# Substitutions in an antibody Fv against a Leuconostoc transcriptional regulator

The target is a helix-turn-helix transcriptional regulator from Leuconostoc.

Target sequence (residues cited without a prefix): MSENITLDDIATALNASKKTLNPAFKREYKITITQFIRQTKIDTAKELLIASNLTLLEISNLLSFSTASYFVKTFKEITGITPNHFRQHFFDEELHL

Starting Fv (heavy chain H:, light chain L:, each numbered sequentially): VH: QVQLQESGPGLVKPSETLSLTCTVSGFSVSGGLWHWVRQAPGKGLEWLGVILRIGITWYNTPFTSRLTISVDTSKNQFSLKLSSVTAADTAVYYCARLRLRLETHWGQGTLVTVSS VL: EIVLTQSPDFQSVTPKEKVTITCRASQSVSDGIHWYQQKPDQSPKLLIKHTSKLESGIPSRFSGSGSGTDFTLTINSLEAEDAATYYCQQLYGLSWTFGQGTKLEIK

Here is the predicted structure of the unmutated complex.
């Protein structure tokens, strides 16, 4: 089964506390680590939507979203469209890529 | 355009670890899903596994105990290690990027022979 | 876990003939299957995606059809360059499943 990437995993890998890690990360990358993790999950979801036939529930579980509904909401907040519309956008001639 | 190229030793001794690297050009390795596929001489295609960004992996069931796929973002590469090899692991090994809704990219393939 | 079984394993064919290759899945596949062509010493090449959708740049003599568990690849006037091994493939989650292959040779 695929591993989940969390704030705790990043803090452990860098031998740092979440409190210390988050401010230093924001200075370097201009976003919080939590926002970085959210963005990374959504970028990964885009590739899964294009490269696999996983359902939205399966993608949500793989990426450790608390619910499929929260995954859909987060995806739409970041990309502007739903995961289903995103997948259909890349489906053959009808998506006008 | 995306280009993939396999590299590594062409000969590996039984019981040792087969190790290959795929160099990715034209696209960041951190932005895709990267596959390994092999083909024994005269045989069909066999999917080994995939790595997603940030090290999430998914392996074909027969290989879960022996296979490790990893990414090195600083070199824009991803790698395969297959432990405890036998003659049955002799094959051409391909790295690949699958985007069935858009495009699919395959490396050239590299033959690895497992022999004493 | 899905097994794809192709038929025939091997076929020797005359140019200009119609060739049909079958692929049977051990259970129903909802997203259809994909067909690859592999010529000797070359990487596999995607021909048809989602059962019947011809990939860009692939000649129109290739077509695919089928549903459920039974799928076909058809070459409607074989040309000499079509001598190759053909594989059906299905995505099962993130896993790739390949048929065992069908080798076509020219008489």
């Amino acid at each position: 089964m695929s591993e989940n990437i969390t704030l705790d995993d990043i803090a452990t890998a860098l031998n740092a506390s979440k409190k210390t890690l988050n401010p230093a990360f924001k200075r370097e990358y201009k976003i919080t680590i939590t926002q970085f993790i959210r963005q990374t999950k959504i970028d990964t979801a885009k590739e899964l939507l294009i490269a696999s036939n996983l359902t939205l529930l399966e993608i949500s579980n793989l990426l450790s979203f608390s619910t499929a509904s929260y995954f859909v909401k987060t995806f739409k907040e970041i990309t502007g469209i739903t995961p289903n519309h995103f997948r259909q956008h890349f489906f053959d001639e009808e998506l006008h890529l | 355009q995306v280009q993939l190229q396999e590299s590594g030793p062409g000969l590996v001794k039984p019981s040792e670890t087969l190790s290959l690297t795929c160099t990715v050009s034209g696209f960041s390795v951190s932005g895709g899903l990267w596959h390994w596929v092999r083909q024994a001489p005269g045989k069909g295609l066999e999917w080994l596994g995939v790595i997603l960004r940030i090290g999430i992996t998914w392996y074909n069931t027969p290989f879960t105990s022996r296979l490790t796929i990893s990414v090195d973002t600083s070199k824009n590469q991803f790698s395969l290690k297959l432990s405890s090899v036998t003659a049955a692991d002799t094959a051409v090994y391909y790295c690949a990027r699958l985007r069935l809704r858009l495009e699919t990219h395959w490396g050239q393939g590299t033959l690895v022979t497992v022999s004493s | 876990e899905i097994v794809l079984t192709q038929s025939p394993d091997f076929q020797s064919v005359t140019p200009k003939e119609k060739v049909t290759i079958t692929c049977r899945a051990s259970q129903s596949v909802s997203d259809g299957i994909h067909w690859y062509q592999q010529k000797p010493d070359q990487s596999p090449k995607l021909l048809i995606k989602h059962t019947s959708k011809l990939e860009s740049g692939i000649p129109s003599r290739f077509s695919g059809s089928g549903s459920g568990t039974d799928f076909t690849l058809t070459i409607n006037s074989l040309e000499a360059e079509d001598a190759a091994t053909y594989y059906c493939q299905q995505l099962y989650g993130l896993s790739w499943t390949f048929g065992q292959g069908t080798k076509l040779e020219i008489k």

Every structure and every effect on binding described here is computed by a structure prediction model, not measured.

## 1. H:L98F + H:R101W

The starting Fv is the first reference. In its CDR-H3, H:L98 grazes A51. H:R101 hydrogen-bonds to the L49 backbone and lies against I50, F90 and F91, close to the positive charge of R87.

The pair is predicted to be neutral and is not kept. The binder shifts: the tryptophan retains I50 and F91, H:F98 still only grazes A51, and H:L33 reaches L48 and A51. New packing and relief from charge repulsion may offset the lost hydrogen bond.

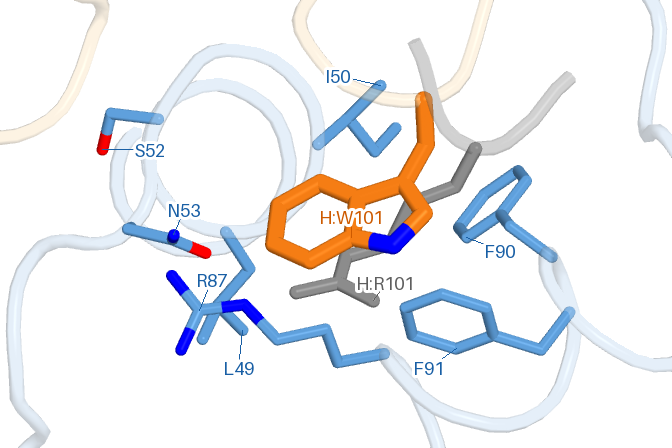
H:R101W near I50, R87, F90 and F91, with the old side chain in gray, the new one in orange and target residues in blue. Throughout, dashed lines are the polar contacts of just the one model drawn; some don't hold up in repeat predictions, and the text doesn't count them.

## 2. H:G31L + L:L94D

H:G31 in CDR-H1 makes marginal contact with E47, while L:L94 in CDR-L3 rests against L48, S52 and L54.

This mutant ranks worse, so the reference stands. The model cannot place it reliably on the target. A carboxylate beside two target leucines is a plausible cause, although the heavy-chain substitution may contribute.

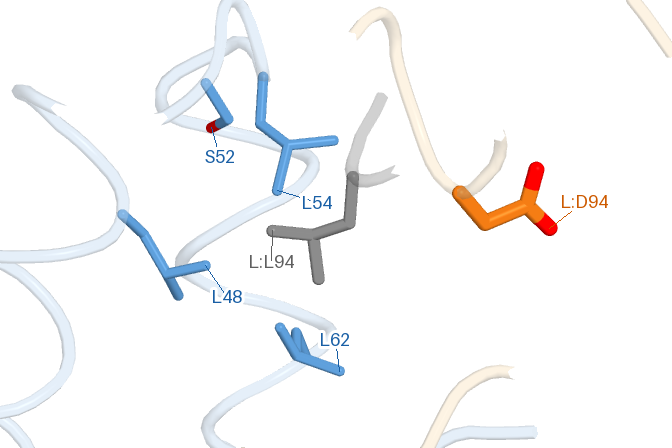
L:L94D with target residues L48, S52, L54 and L62.

## 3. H:I56H

H:I56 in CDR-H2 makes a hydrophobic contact with L62.

Histidine is predicted to leave binding about the same and is not adopted. It packs against E3 instead and hydrogen-bonds to that residue's backbone. The position appears able to trade a nonpolar contact for a more polar one.

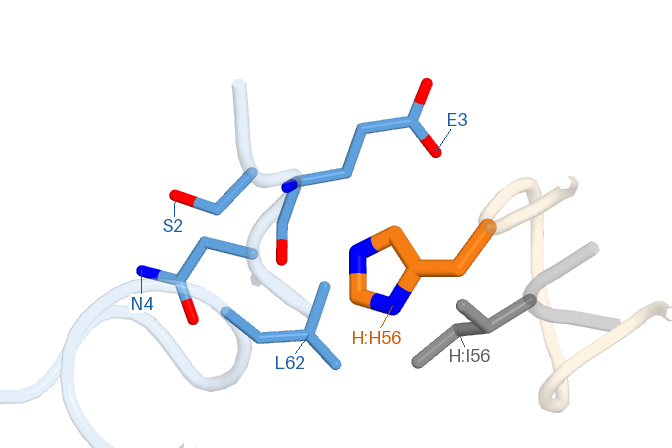
H:I56H with target residues S2, E3, N4 and L62.

## 4. H:G31R + L:H50Y

Both original residues are peripheral: H:G31 brushes E47, and L:H50 in CDR-L2 brushes F91.

The predicted effect is neutral, leaving the reference unchanged. Neither new side chain finds a stable partner. In a shifted pose, H:L102 meets D92 and L:D31 hydrogen-bonds to N53, but H:R99 loses its salt bridge to E47 and H:R101 leaves F90. These changes may roughly cancel.

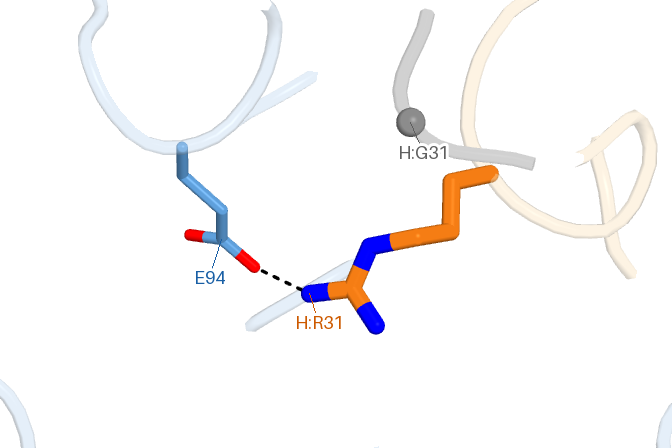
H:G31R with target residue E94.

## 5. H:L102G

H:L102 in CDR-H3 sits against the hydrophobic side chains of I50 and F90.

Glycine is predicted to boost binding greatly, and this mutant becomes the reference. The H:G102 backbone hydrogen-bonds to E94, H:L100 forms a main-chain hydrogen bond with A51, and H:R99 packs against A51. Meanwhile, L48 gains contact with H:L33 and loses it with L:L94. Less bulk and more flexibility probably let the loop settle closer, suggesting that even a well-matched side chain can obstruct a better backbone fit.

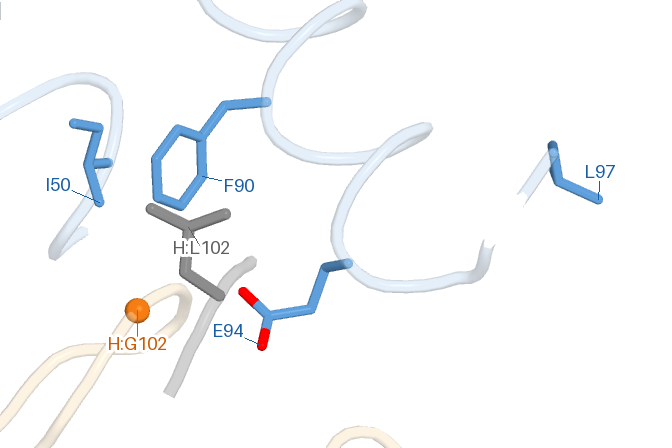
H:L102G with target residues I50, F90 and E94.

## 6. H:I54F + L:L91H

H:I54 in CDR-H2 only skims E3, and L:L91 in CDR-L3 leans on S52.

The mutant ranks far worse and is dropped. No dependable complex emerges, so there are no contacts to explain the result, and this pair alone cannot show which substitution is responsible.

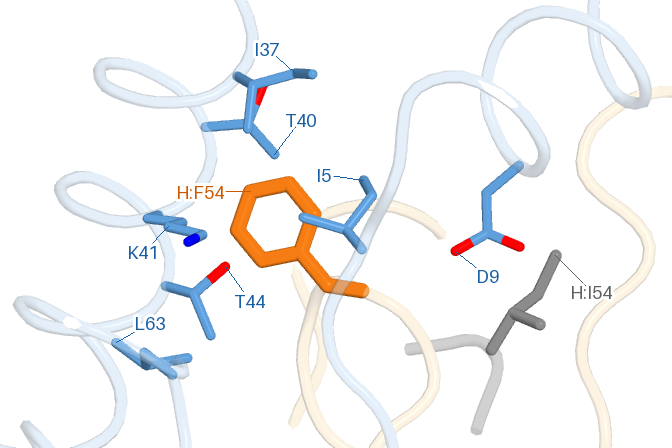
H:I54F overlaid on the reference pose, near I5, T40, K41, T44 and L63.

## 7. H:I54F + L:I33V + L:L91H

The same substitutions, at the residues touching E3 and S52, are joined by a shortening of L:I33, a CDR-L1 residue with no persistent target contact.

This combination is predicted to be strongly deleterious and is also discarded. The binding mode is again unresolved, and the valine evidently does not compensate for the other two substitutions.

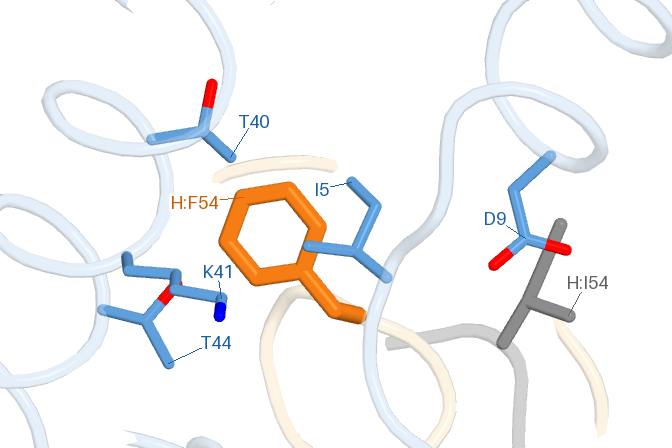
H:I54F in the triple mutant, overlaid on the reference pose near I5, D9, T40, K41 and T44.

## 8. H:G32Q + H:L33Y + H:W58Y

In CDR-H1, H:G32 lightly touches E47, and H:L33 packs against E47 and L48. H:W58 in CDR-H2 just reaches L62.

Predicted binding diminishes sharply, and the reference is retained. The model finds no convincing placement. Two larger neighboring residues could crowd the helix carrying E47 and L48, though a cost from replacing the tryptophan cannot be excluded.

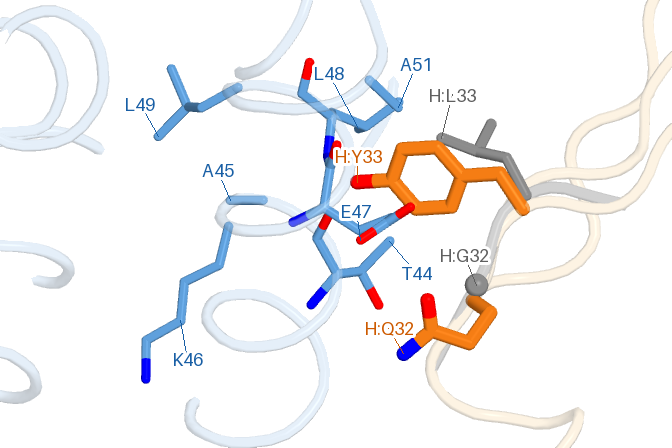
H:G32Q + H:L33Y overlaid on the reference pose, near T44, E47, L48 and A51.

## 9. H:I54F + L:I33V

In the reference, H:I54 has only its glancing contact with E3, and L:I33 has no steady target partner.

The pair is predicted to be beneficial and becomes the reference. H:F54 nestles among I5, T40, K41 and L63. H:R101 gains a hydrogen bond to the L49 backbone, while light-chain packing against E94 and L95 is lost. The ring filling a largely nonpolar site is the likeliest explanation, although it is not tested apart from the valine. Mutant 7 differs only by L:L91H, which marks that histidine as harmful in this background.

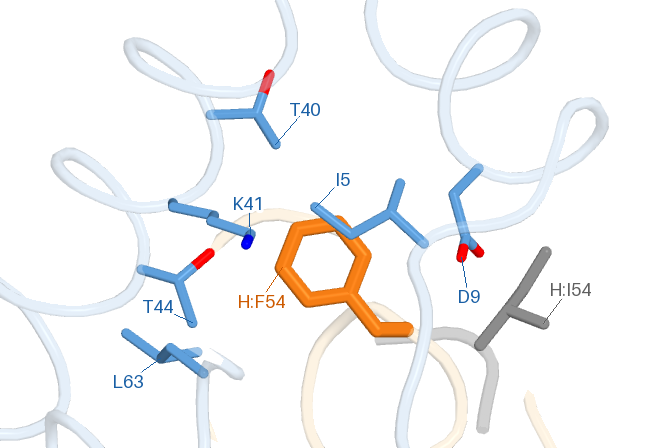
H:I54F with target residues I5, T40, K41, T44 and L63.

## 10. H:R101L + L:L91H + L:W96L

H:R101 hydrogen-bonds to the backbones of L49, I50 and S52 and lies against I50, F90 and the like-charged R87. In CDR-L3, L:L91 contacts S52 and N53, and L:W96 grazes A51.

The triple mutant ranks better, and all three substitutions enter the reference. H:L101 keeps the main-chain bond to I50 and packs against I50, F90, F91 and E94. L:H91 preserves a backbone hydrogen bond to N53, L:L96 has no lasting contact, and L:K49 and L:K53 return to E94 and L95.

Leucine plausibly suits this hydrophobic patch because it brings no positive charge toward R87. L:L91H is now tolerated, perhaps because the accompanying substitutions make room for it. A substitution's effect can depend heavily on its background.

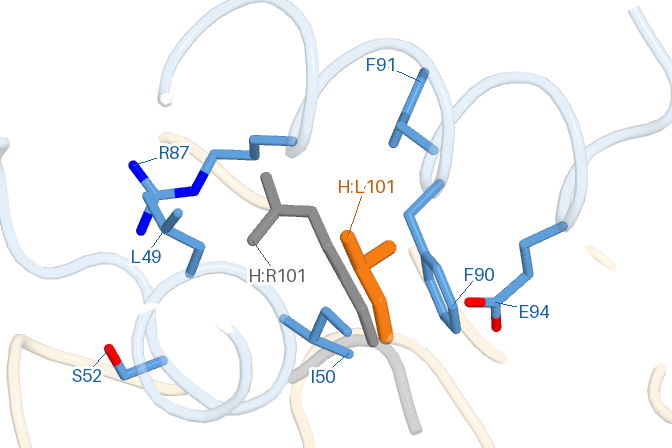
H:R101L with target residues I50, R87, F90, F91 and E94.

## 11. H:F54Y + H:R97L

H:F54 is surrounded by I5, T40, K41, T44 and L63, while H:R97 in CDR-H3 forms a salt bridge with E47.

These substitutions are predicted to diminish binding and are not kept. The tyrosine retains only T40, and the leucine scarcely reaches E47. The added hydroxyl may fit the nonpolar site poorly, and leucine cannot pair with a carboxylate. Either could account for the decline.

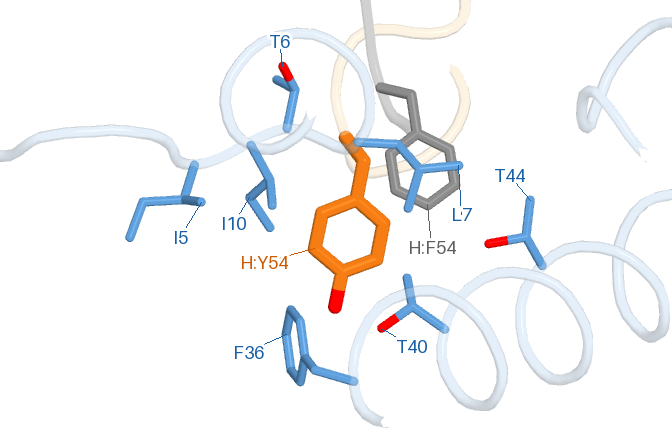
H:F54Y with target residues I5, F36, T40 and T44.

## 12. H:T57S + H:L100I + L:D31S

H:T57 in CDR-H2 brushes M1. H:L100 shares a main-chain hydrogen bond with A51 and rests on S52 and N53, and L:D31 in CDR-L1 hydrogen-bonds to N53.

The mutant ranks far worse than the reference and is set aside. Its pose is too uncertain to read. Isoleucine branches next to the backbone and might disturb the bond to A51, while serine might be too short to reach N53.

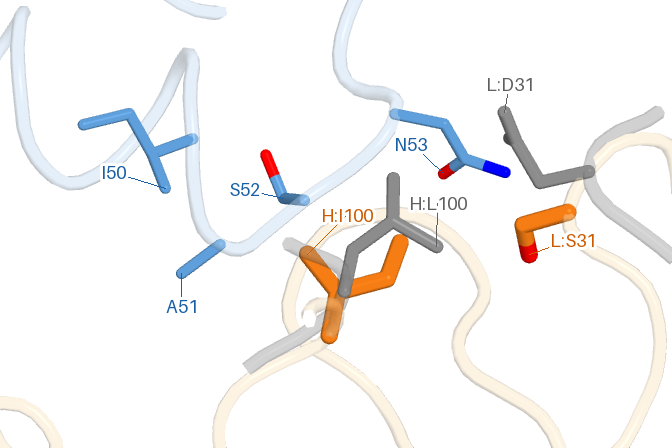
H:L100I + L:D31S with target residues I50, A51, S52 and N53.

## 13. H:L33F + H:R99N + L:D31R

H:L33 lies on E47 and L48, H:R99 forms a salt bridge with E47 and touches A51, and L:D31 hydrogen-bonds to N53.

A large loss of binding is predicted, so the reference holds. With no trustworthy pose, the cause is uncertain. Asparagine removes a positive charge facing E47, and the two larger side chains may be hard to accommodate.

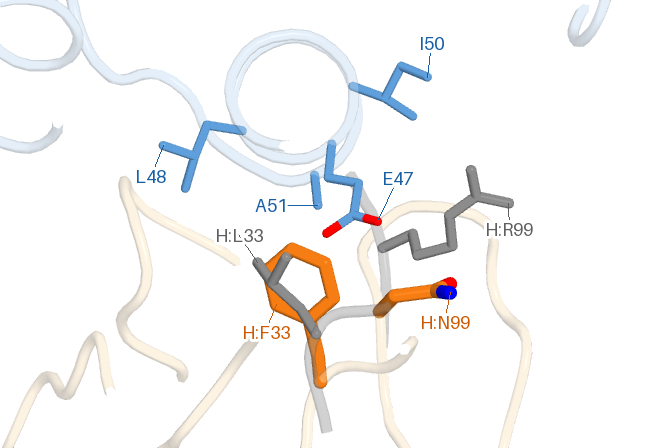
H:L33F + H:R99N with target residues E47, L48, I50 and A51.

## 14. L:L94N

L:L94 in CDR-L3 makes a leucine-to-leucine contact with the target's L54.

Asparagine is predicted to be highly deleterious and is rejected. This substitution alone leaves the model unable to settle on a complex. Because asparagine is close to leucine in size, polarity is the probable problem, consistent with the aspartate in mutant 2.

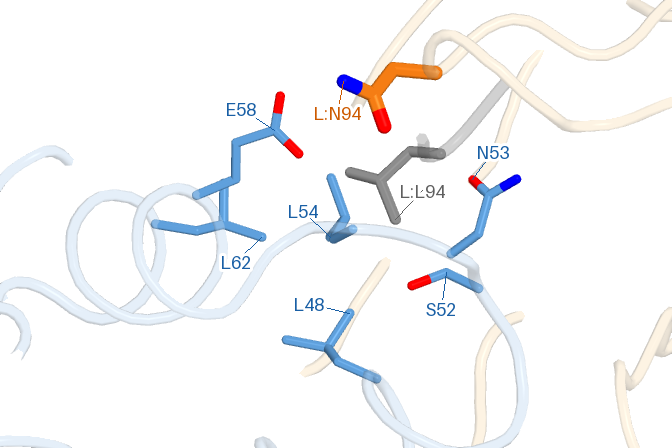
L:L94N overlaid on the reference pose, near L48, S52, N53 and L54.

## 15. H:L52M + H:R97H + L:D31R

H:L52 in CDR-H2 touches L48, H:R97 pairs with the charge of E47, and L:D31 hydrogen-bonds to N53.

This set ranks worse and is not carried forward. Methionine spreads across T44, E47 and L48, but histidine hardly contacts E47. L:R31 leaves N53 for F91, approaching the positive R87. The lost polar interactions and added repulsion seem to outweigh any benefit from broader packing.

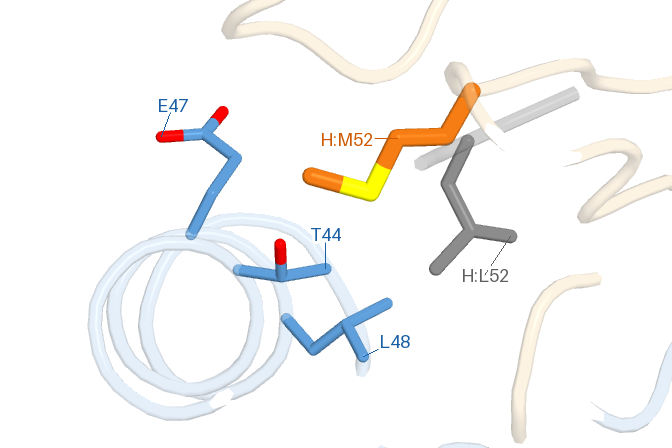
H:L52M with target residues T44, E47 and L48.

## 16. H:G31A

H:G31 sits at the edge of the interface, in faint contact with E47.

Alanine is predicted to be neutral, and the reference keeps glycine. The contact stays faint, so the methyl group apparently neither fills a gap nor causes a clash.

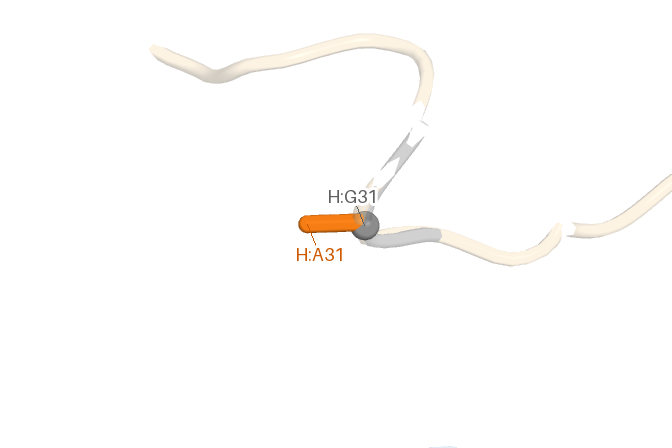
H:G31A, with no target residue close enough to be drawn.

## 17. L:K49H

L:K49, a framework residue, packs against E94 and forms a salt bridge with it.

Histidine is predicted to diminish binding severely, so lysine stays. The new side chain only skims E94 and L95. Shorter and mostly uncharged at neutral pH, it presumably cannot replace lysine as the partner of E94.

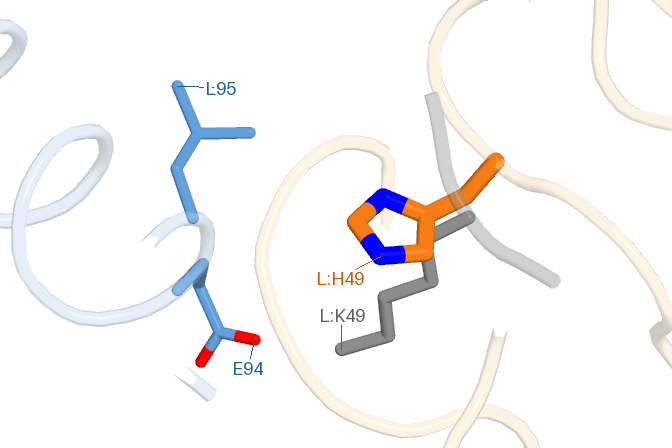
L:K49H with target residues E94 and L95.

## The best design and what the predictions favor

Mutant 10 is the best design overall and ranks far better than the start, with a confidently predicted interface. It carries H:I54F + H:R101L + H:L102G + L:I33V + L:L91H + L:W96L.

Final sequence: VH: QVQLQESGPGLVKPSETLSLTCTVSGFSVSGGLWHWVRQAPGKGLEWLGVILRFGITWYNTPFTSRLTISVDTSKNQFSLKLSSVTAADTAVYYCARLRLLGETHWGQGTLVTVSS VL: EIVLTQSPDFQSVTPKEKVTITCRASQSVSDGVHWYQQKPDQSPKLLIKHTSKLESGIPSRFSGSGSGTDFTLTINSLEAEDAATYYCQQHYGLSLTFGQGTKLEIK

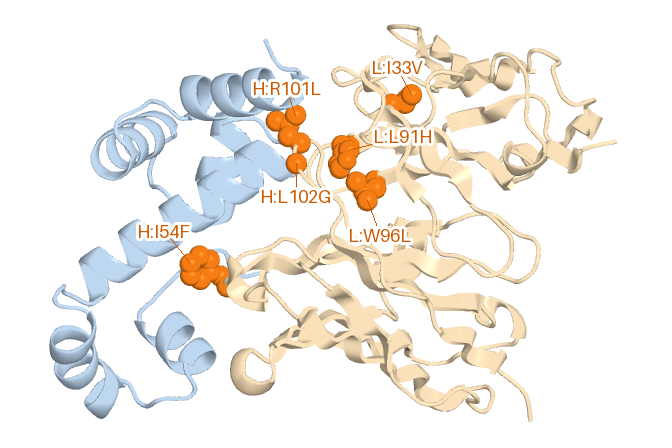
The final complex, with the target in pale blue, the binder in pale orange and side chains that differ from the start as orange spheres.

The clearest predicted preferences come from single substitutions. Glycine is favored over leucine at H:102, where the surrounding CDR-H3 backbone hydrogen-bonds to I50, A51 and E94. L:94 calls for a hydrophobic side chain against L54, and L:49 for a long, positive one that reaches E94.

Other preferences are inferred from combined substitutions. The predictions favor phenylalanine at H:54, in the site formed by I5, T40, K41, T44 and L63, and leucine at H:101, against I50, F90 and F91. They also favor keeping H:R97 and H:R99 paired with E47, H:L33 on E47 and L48, and H:L100 and L:D31 beside N53.

They argue against a polar residue at L:94 and against giving up the salt bridges to E47 or E94. More tentatively, they disfavor extra bulk at H:32 and H:33, tyrosine at H:54, and arginine at L:31 near R87. L:L91H is tolerated only alongside H:R101L + L:W96L in this series, so those three are best kept together. H:31 and H:56 accept some variation, with no predicted gain in binding.